# Shaping a minibinder against an MmcQ/YjbR family protein

The starting design was a 66-residue, three-helix minibinder that laid its first helix across an MmcQ/YjbR family DNA-binding protein from Pseudomonadota. All structures and binding effects described here were computed, and none was measured.

Target sequence: MTGGGRYPPVMLTPDDVRRIALGQPEAYEADHHGMPSFRVGKKIFCTIHQDQPRAMLKLDPEDQRNLCEADPGVIEAVAGYWGANGSTFVWFEKVEAGRFADLMWMAWAQVAPKRLVALASTRIYKGG

Starting binder: MTPEELDEYIAIRRTIRLIQMYLIQKFGINPKKNPKIIQKAVDKALKKGTKELEDIIKIAEEVVKE

Near the beginning of helix 1, the binder's D7, Y9, I10 and R13 met a target patch where L67, L103 and M106 lay among charged residues. The middle of the helix crossed the target's W105, and its far end reached K114 through A118. From helix 3, binder L53 touched the target's C-terminal tail.

Each candidate was compared with its parent, the best design up to that point. Mutations always refer to the binder.

## The middle of helix 1 and the loop before helix 3

The first candidate combined I12K/R14N. I12 had no stable contact with the target, while R14 formed a salt bridge with target D102 and leaned on W105. The pair was predicted to be helpful and became the parent.

In a shifted pose, K12 reached target Y125, and N14 hydrogen-bonded to the backbone of D102 while resting against W105 and M106. A short polar side chain may fit that spot well, although neither mutation was tested alone.

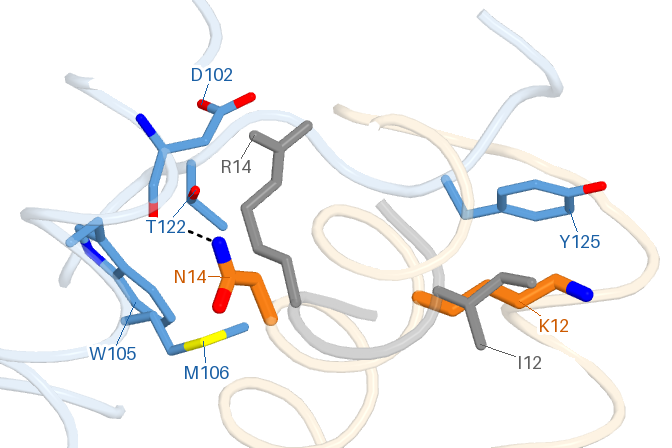
I12K/R14N near target D102, W105, M106 and Y125, with old side chains in gray, new ones in orange and target residues in blue. The close-ups each come from a single predicted structure, whose polar contacts are dashed; the text counts only contacts that most of the models share.

K51Y replaced a loop lysine that touched target I124 and sat near the like-charged K126. It was predicted to be harmless, with no clear gain, so the parent stayed. The tyrosine also touched I124, suggesting that the nearby charge had cost little.

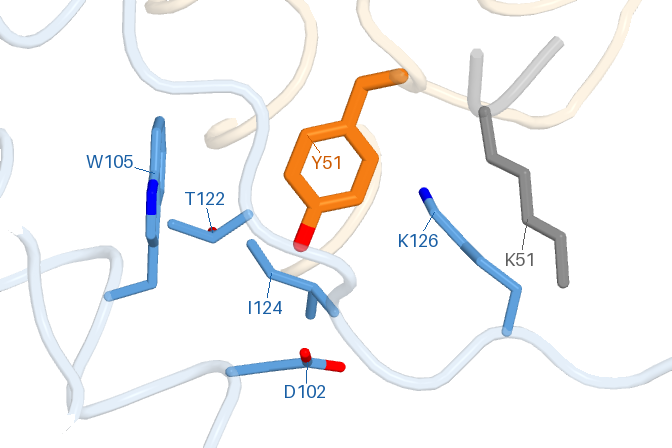
K51Y beside target T122, I124 and K126.

Next door, T50L changed a threonine that only grazed target I124 and Y125. This mutation was expected to help and was carried forward. L50 itself had no consistent partner, so its contacts did not explain the gain. Elsewhere, binder L18 and Y22 picked up target V117 and Q25 reached K114, while Y22 and Q25 left A118.

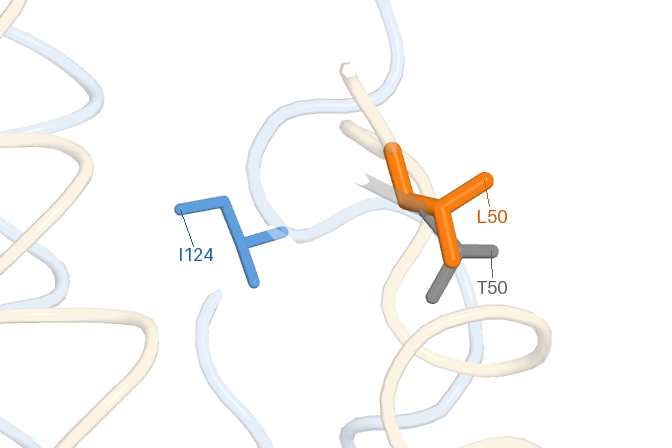
T50L next to target I124.

## The two ends of helix 1

I10 nestled among target L67, R99, D102, L103 and M106, and I10R put a charge in its place. The change was predicted to be very harmful and was dropped. No reliable binding pose emerged, plausibly because a long, charged side chain is costly to bury in a largely nonpolar hollow.

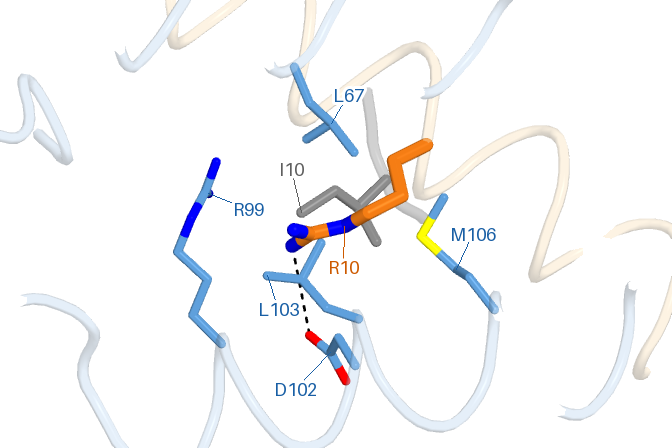
I10R among target L67, R99, D102, L103 and M106.

D7L exchanged the aspartate that formed a salt bridge with target R99 for leucine. It was expected to hurt badly, and the parent was retained. The binder could not be placed with confidence. Leucine is close to aspartate in size but offers arginine neither a charge nor a hydrogen bond, which probably accounted for the loss.

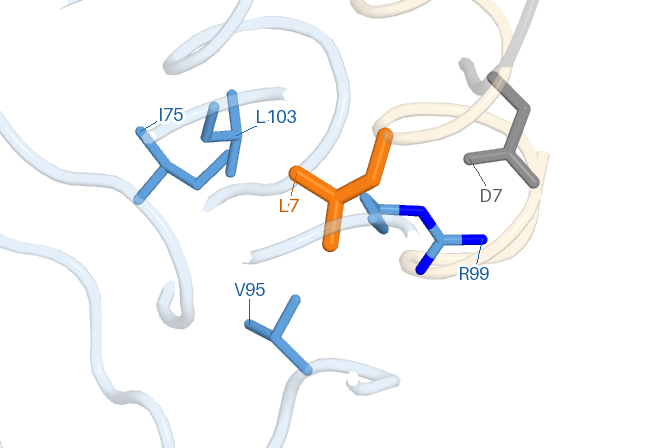
D7L laid onto the parent's pose, near target I75, V95, R99 and L103.

At the far end of the helix, Q25K altered a glutamine that lay against target K114 and R115 and hydrogen-bonded to the R115 backbone. Predicted to be harmless but no better, it was not kept. K25 touched R115 and V117 without that hydrogen bond, and other binder residues gained contacts with the tail. Either the bond mattered little or those gains offset it.

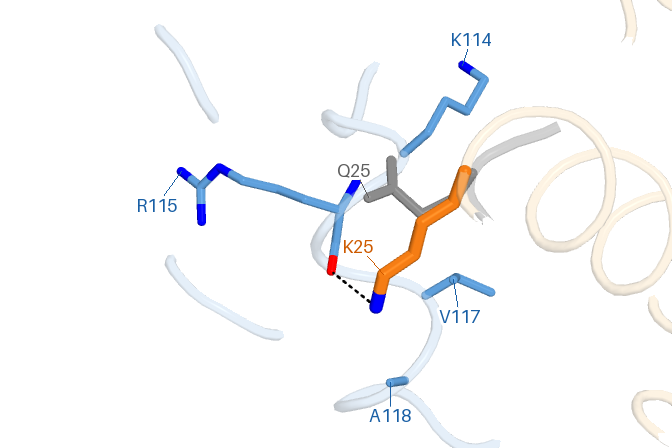
Q25K alongside target K114, R115, V117 and A118.

I10Y tried an aromatic ring where isoleucine sat against target L67, L103, M106 and their charged neighbors. This was predicted to be severely harmful and was discarded. As with arginine, no trustworthy pose was found. Both replacements are bigger and more polar than isoleucine, so the hollow seemed to need a compact hydrophobic group.

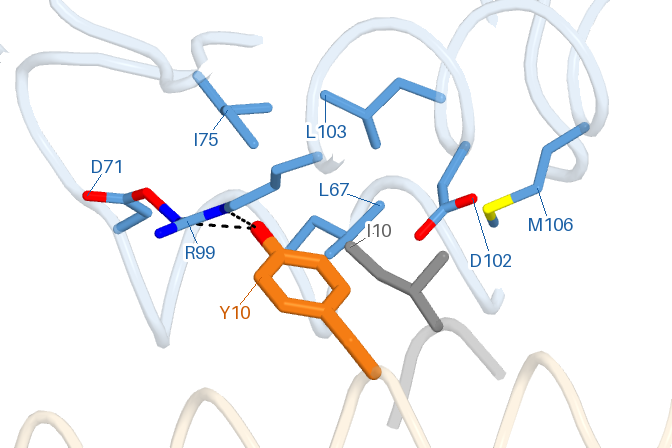
I10Y surrounded by target L67, D71, R99, L103 and M106.

Y9N shortened a tyrosine that hydrogen-bonded to target D63 and N66 and lay across N66 and L67. The mutation was expected to hurt greatly and went no further. The pose became uncertain. Asparagine can form hydrogen bonds too, but it probably lacked the reach and broad surface of the ring.

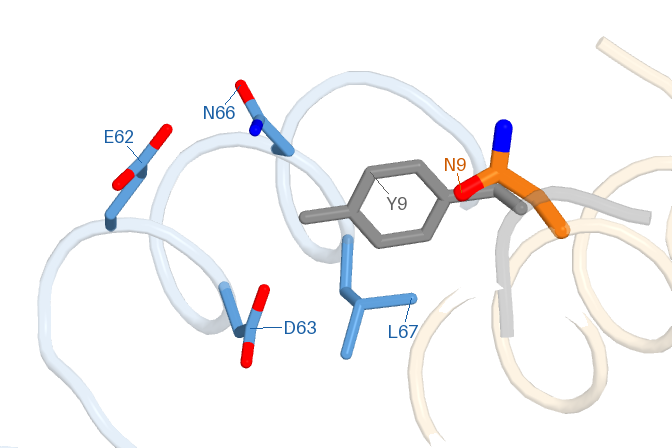
Y9N laid onto the parent's pose, by target E62, D63, N66 and L67.

## Around the target's W105 and R99

Binder L18 rested on target W105 and V117, and L18N swapped it for a polar residue of similar size. The swap was predicted to be highly harmful, leaving the parent in place. N18 hydrogen-bonded to W105 and S121, but the pose moved, separating binder R17 from W105, Y22 from V117 and I24 from K114. The new hydrogen bonds apparently could not repay the lost hydrophobic packing.

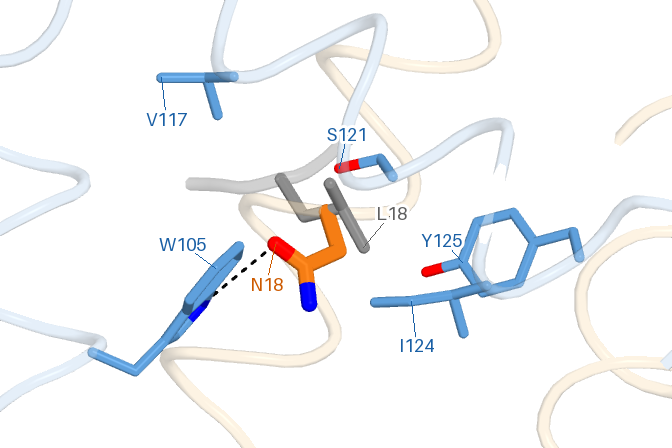
L18N near target W105, V117 and S121.

D7S put a small, neutral hydroxyl group in place of the acid paired with target R99. It was expected to hurt and was set aside. S7 still hydrogen-bonded to R99, while binder L18 and Y22 lost packing farther along the helix. Serine cost less than leucine had, consistent with a hydrogen bond standing in for part of a salt bridge.

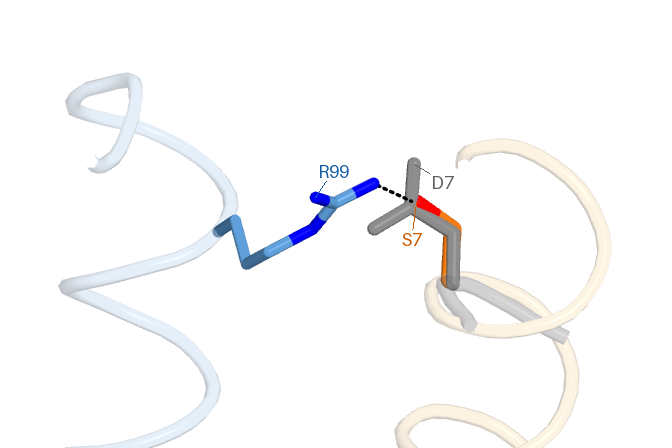
D7S facing target R99.

N14Q added one methylene to the asparagine that bonded to the target's D102 backbone and touched W105 and M106. That small step was predicted to be very harmful, so N14 stayed. Q14 lay against D102 and W105 but lost both the hydrogen bond and M106. The longer side chain probably fitted poorly where the helices came close.

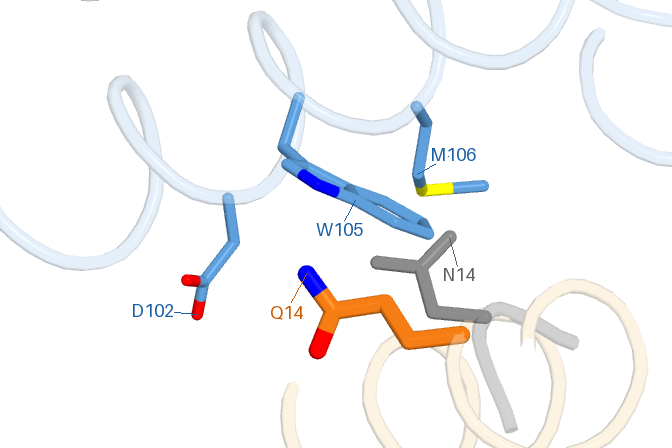
N14Q against target D102, W105 and M106.

## Helix 3 and the target's acidic patch

On helix 3, L53A trimmed a leucine that touched target A120 and S121. The mutation was predicted to be helpful, and this candidate became the parent. A53 kept only A120, while binder Y22 and Q25 regained A118 and L18 lost W105 and V117. Leucine may have been an awkward neighbor for the tail's polar backbone, though the contacts gave no clear explanation.

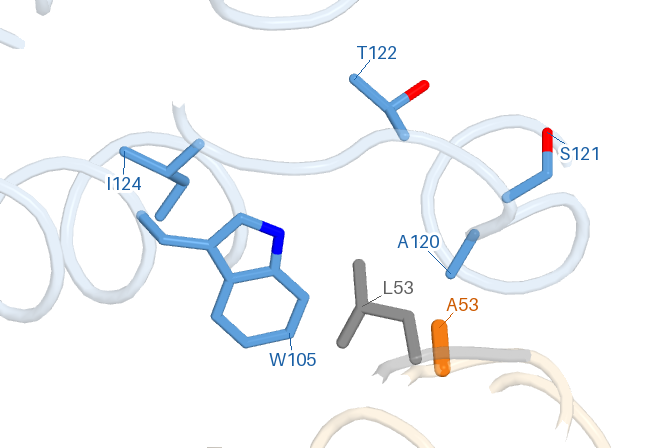
L53A near target A120, S121, T122 and I124.

Y9H offered a smaller ring in place of the tyrosine spanning target D63, N66 and L67. It was expected to hurt substantially and was rejected. H9 touched only N66, with the hydrogen bonds gone, and binder R13 lost its salt bridge to E62. Together with Y9N, this suggested that the site needed tyrosine's full length.

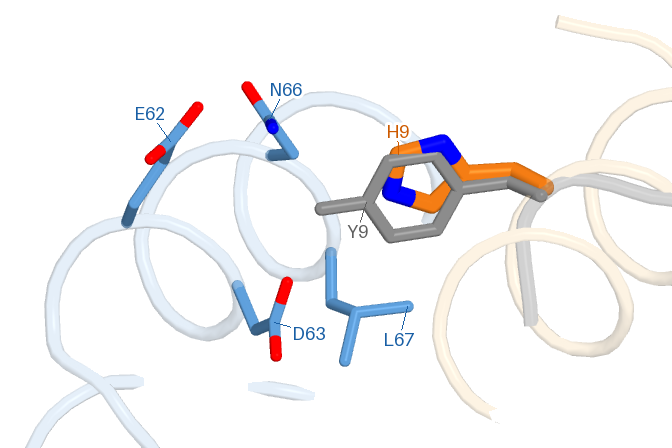
Y9H beside target E62, D63, N66 and L67.

One turn along, R13N replaced an arginine that formed salt bridges with target E62 and D63 and touched M106. This was predicted to be strongly harmful, and R13 was kept. N13 scarcely reached D63 and M106, and the binder shifted. The acidic patch likely called for a positive charge on a long side chain.

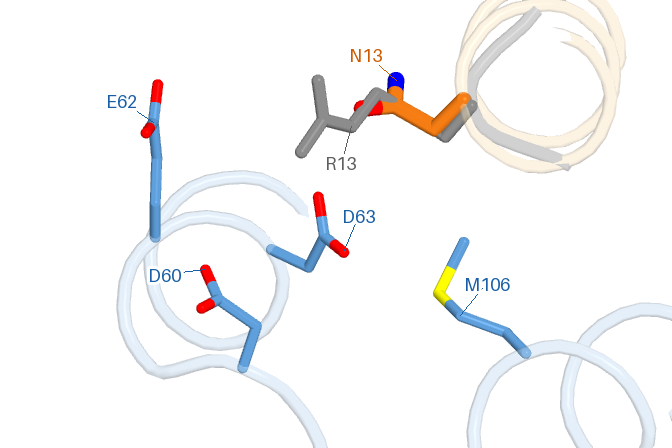
R13N opposite target D60, E62, D63 and M106.

R17H/I24Q changed two positions together. R17 lay on target W105 and A109 and hydrogen-bonded to the backbone of A109 and Q110, while I24 touched K114. The combination was predicted to be harmless, though without an advantage that would displace the parent. H17 kept W105 and found a hydrogen bond to D63, and Q24 still touched K114. Both positions looked tolerant, unless their effects canceled.

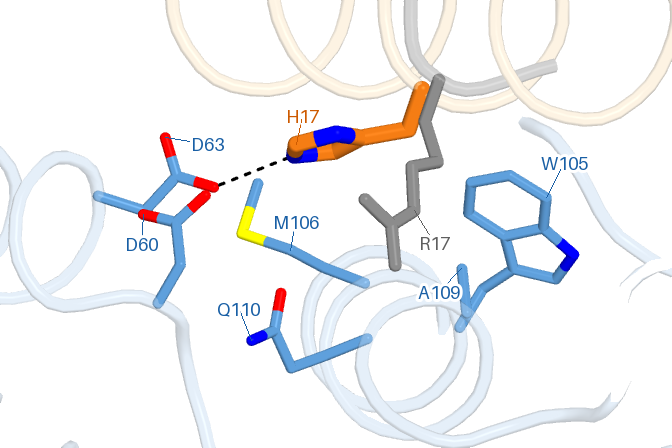
R17H among target D63, W105, A109 and Q110.

## Along the target's tail

A53Q lengthened the alanine that touched target A120. It was expected to help, and it joined the parent. Q53 hydrogen-bonded to the backbone of A120 and T122 and lay against S121 and I124. On helix 1, K12 and T15 engaged target Y125, and L18 regained W105. Loops often leave backbone groups free for hydrogen bonding, and glutamine could plausibly satisfy them as neither leucine nor alanine could.

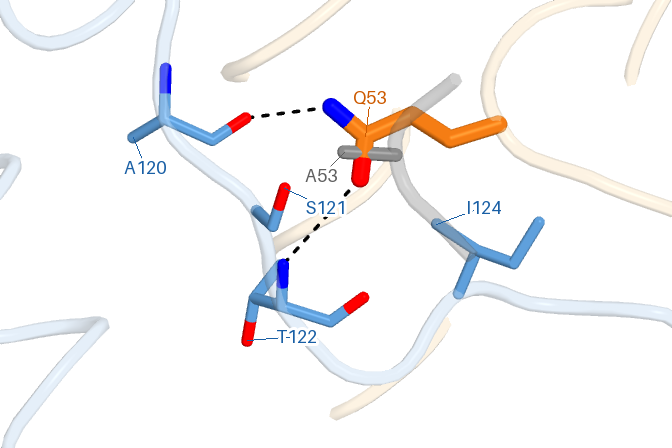
A53Q alongside target A120, S121, T122 and I124.

A11G removed the methyl group that met target Y125. The change was predicted to be very harmful and was not carried forward. G11 only brushed Y125, binder K12 and T15 lost their hold on it too, and L18 left W105. The methyl may have provided a seat for the ring, and glycine also tends to destabilize helices.

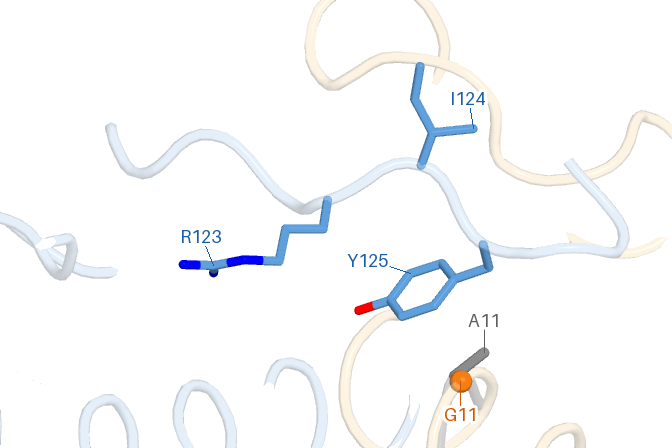
A11G near target R123, I124 and Y125.

T2S/N14Q altered a threonine with no lasting target contact and the asparagine set against target D102, W105 and M106. Together they were expected to hurt badly, so the parent stood. S2 also found no partner. Q14 kept the backbone hydrogen bond this time but again lost M106, as did binder R13. Given its earlier result alone, N14Q was the likelier cause, with close fit apparently mattering beyond the hydrogen bond itself.

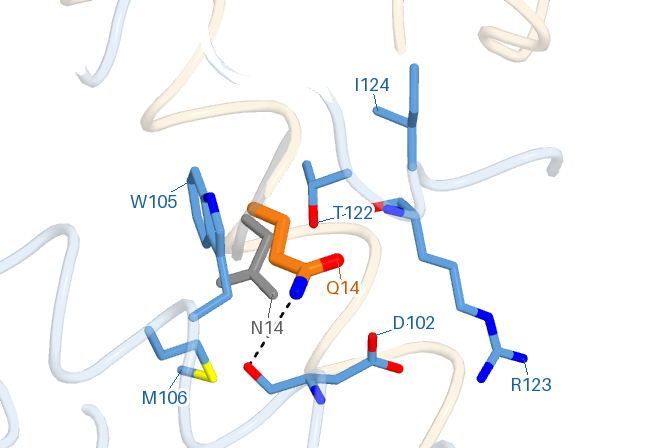
N14Q with target D102, W105, M106 and the tail from T122 to I124.

L18K put a charge on the position that now rested against target W105 and T122. It was predicted to be harmful and was left out. K18 gave up that packing for hydrogen bonds to the backbone of A118 and A120, while binder Q53 lost its own bond to A120. As with L18N, polar contacts seemed a poor exchange for a hydrophobic side chain.

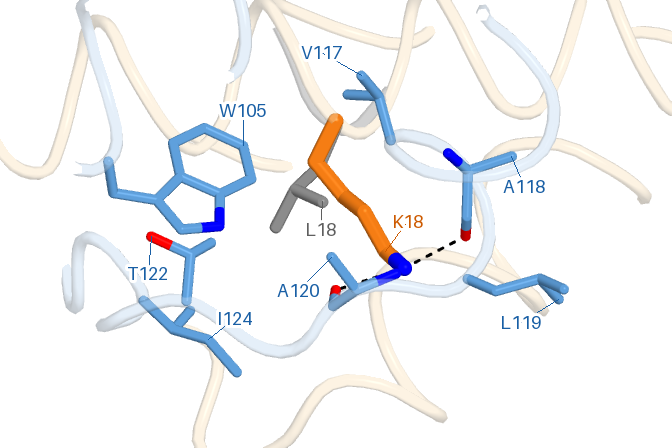
L18K near target W105, A118, A120 and T122.

## The whole interface

The best design overall carried I12K/R14N/T50L/L53Q. Relative to the start, these mutations together were predicted to be very helpful, and the interface was modelled with confidence.

Final binder: MTPEELDEYIAKRNTIRLIQMYLIQKFGINPKKNPKIIQKAVDKALKKGLKEQEDIIKIAEEVVKE

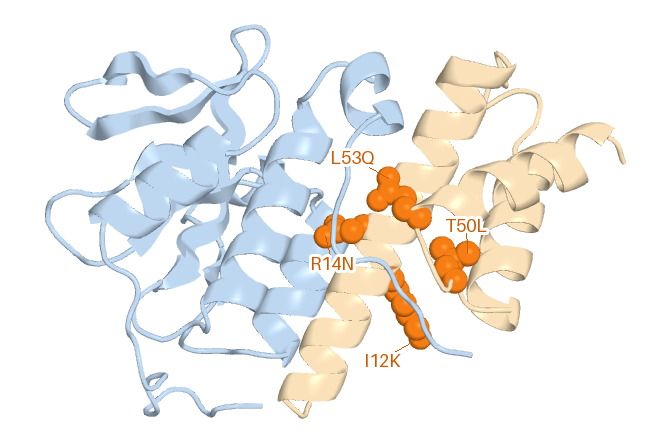
The final complex, with the target in pale blue, the binder in pale orange and side chains that differ from the start as orange spheres.

The predictions favored a binder anchored by one face of helix 1. That meant an acid at position 7 for target R99, tyrosine at 9 for D63, N66 and L67, a compact hydrophobic residue at 10, and arginine at 13 for the acidic patch. Beside target W105, they favored a short asparagine at 14 and a nonpolar leucine at 18.

Along the target's tail, the preferred binder residues were alanine at 11 against Y125 and glutamine at 53 to bond with the backbone. Leucine at 50 was also favored and ended up against target I124, whereas lysine at 12 was never assessed separately. Positions 25 and 51, and 17 and 24 as a pair, accepted the alternatives tried.

The changes to avoid, by these predictions, were bulky polar groups at 10, loss of charge at 7 or 13, a shorter side chain at 9, a longer one at 14, glycine at 11 and polar residues at 18, even when they brought new hydrogen bonds.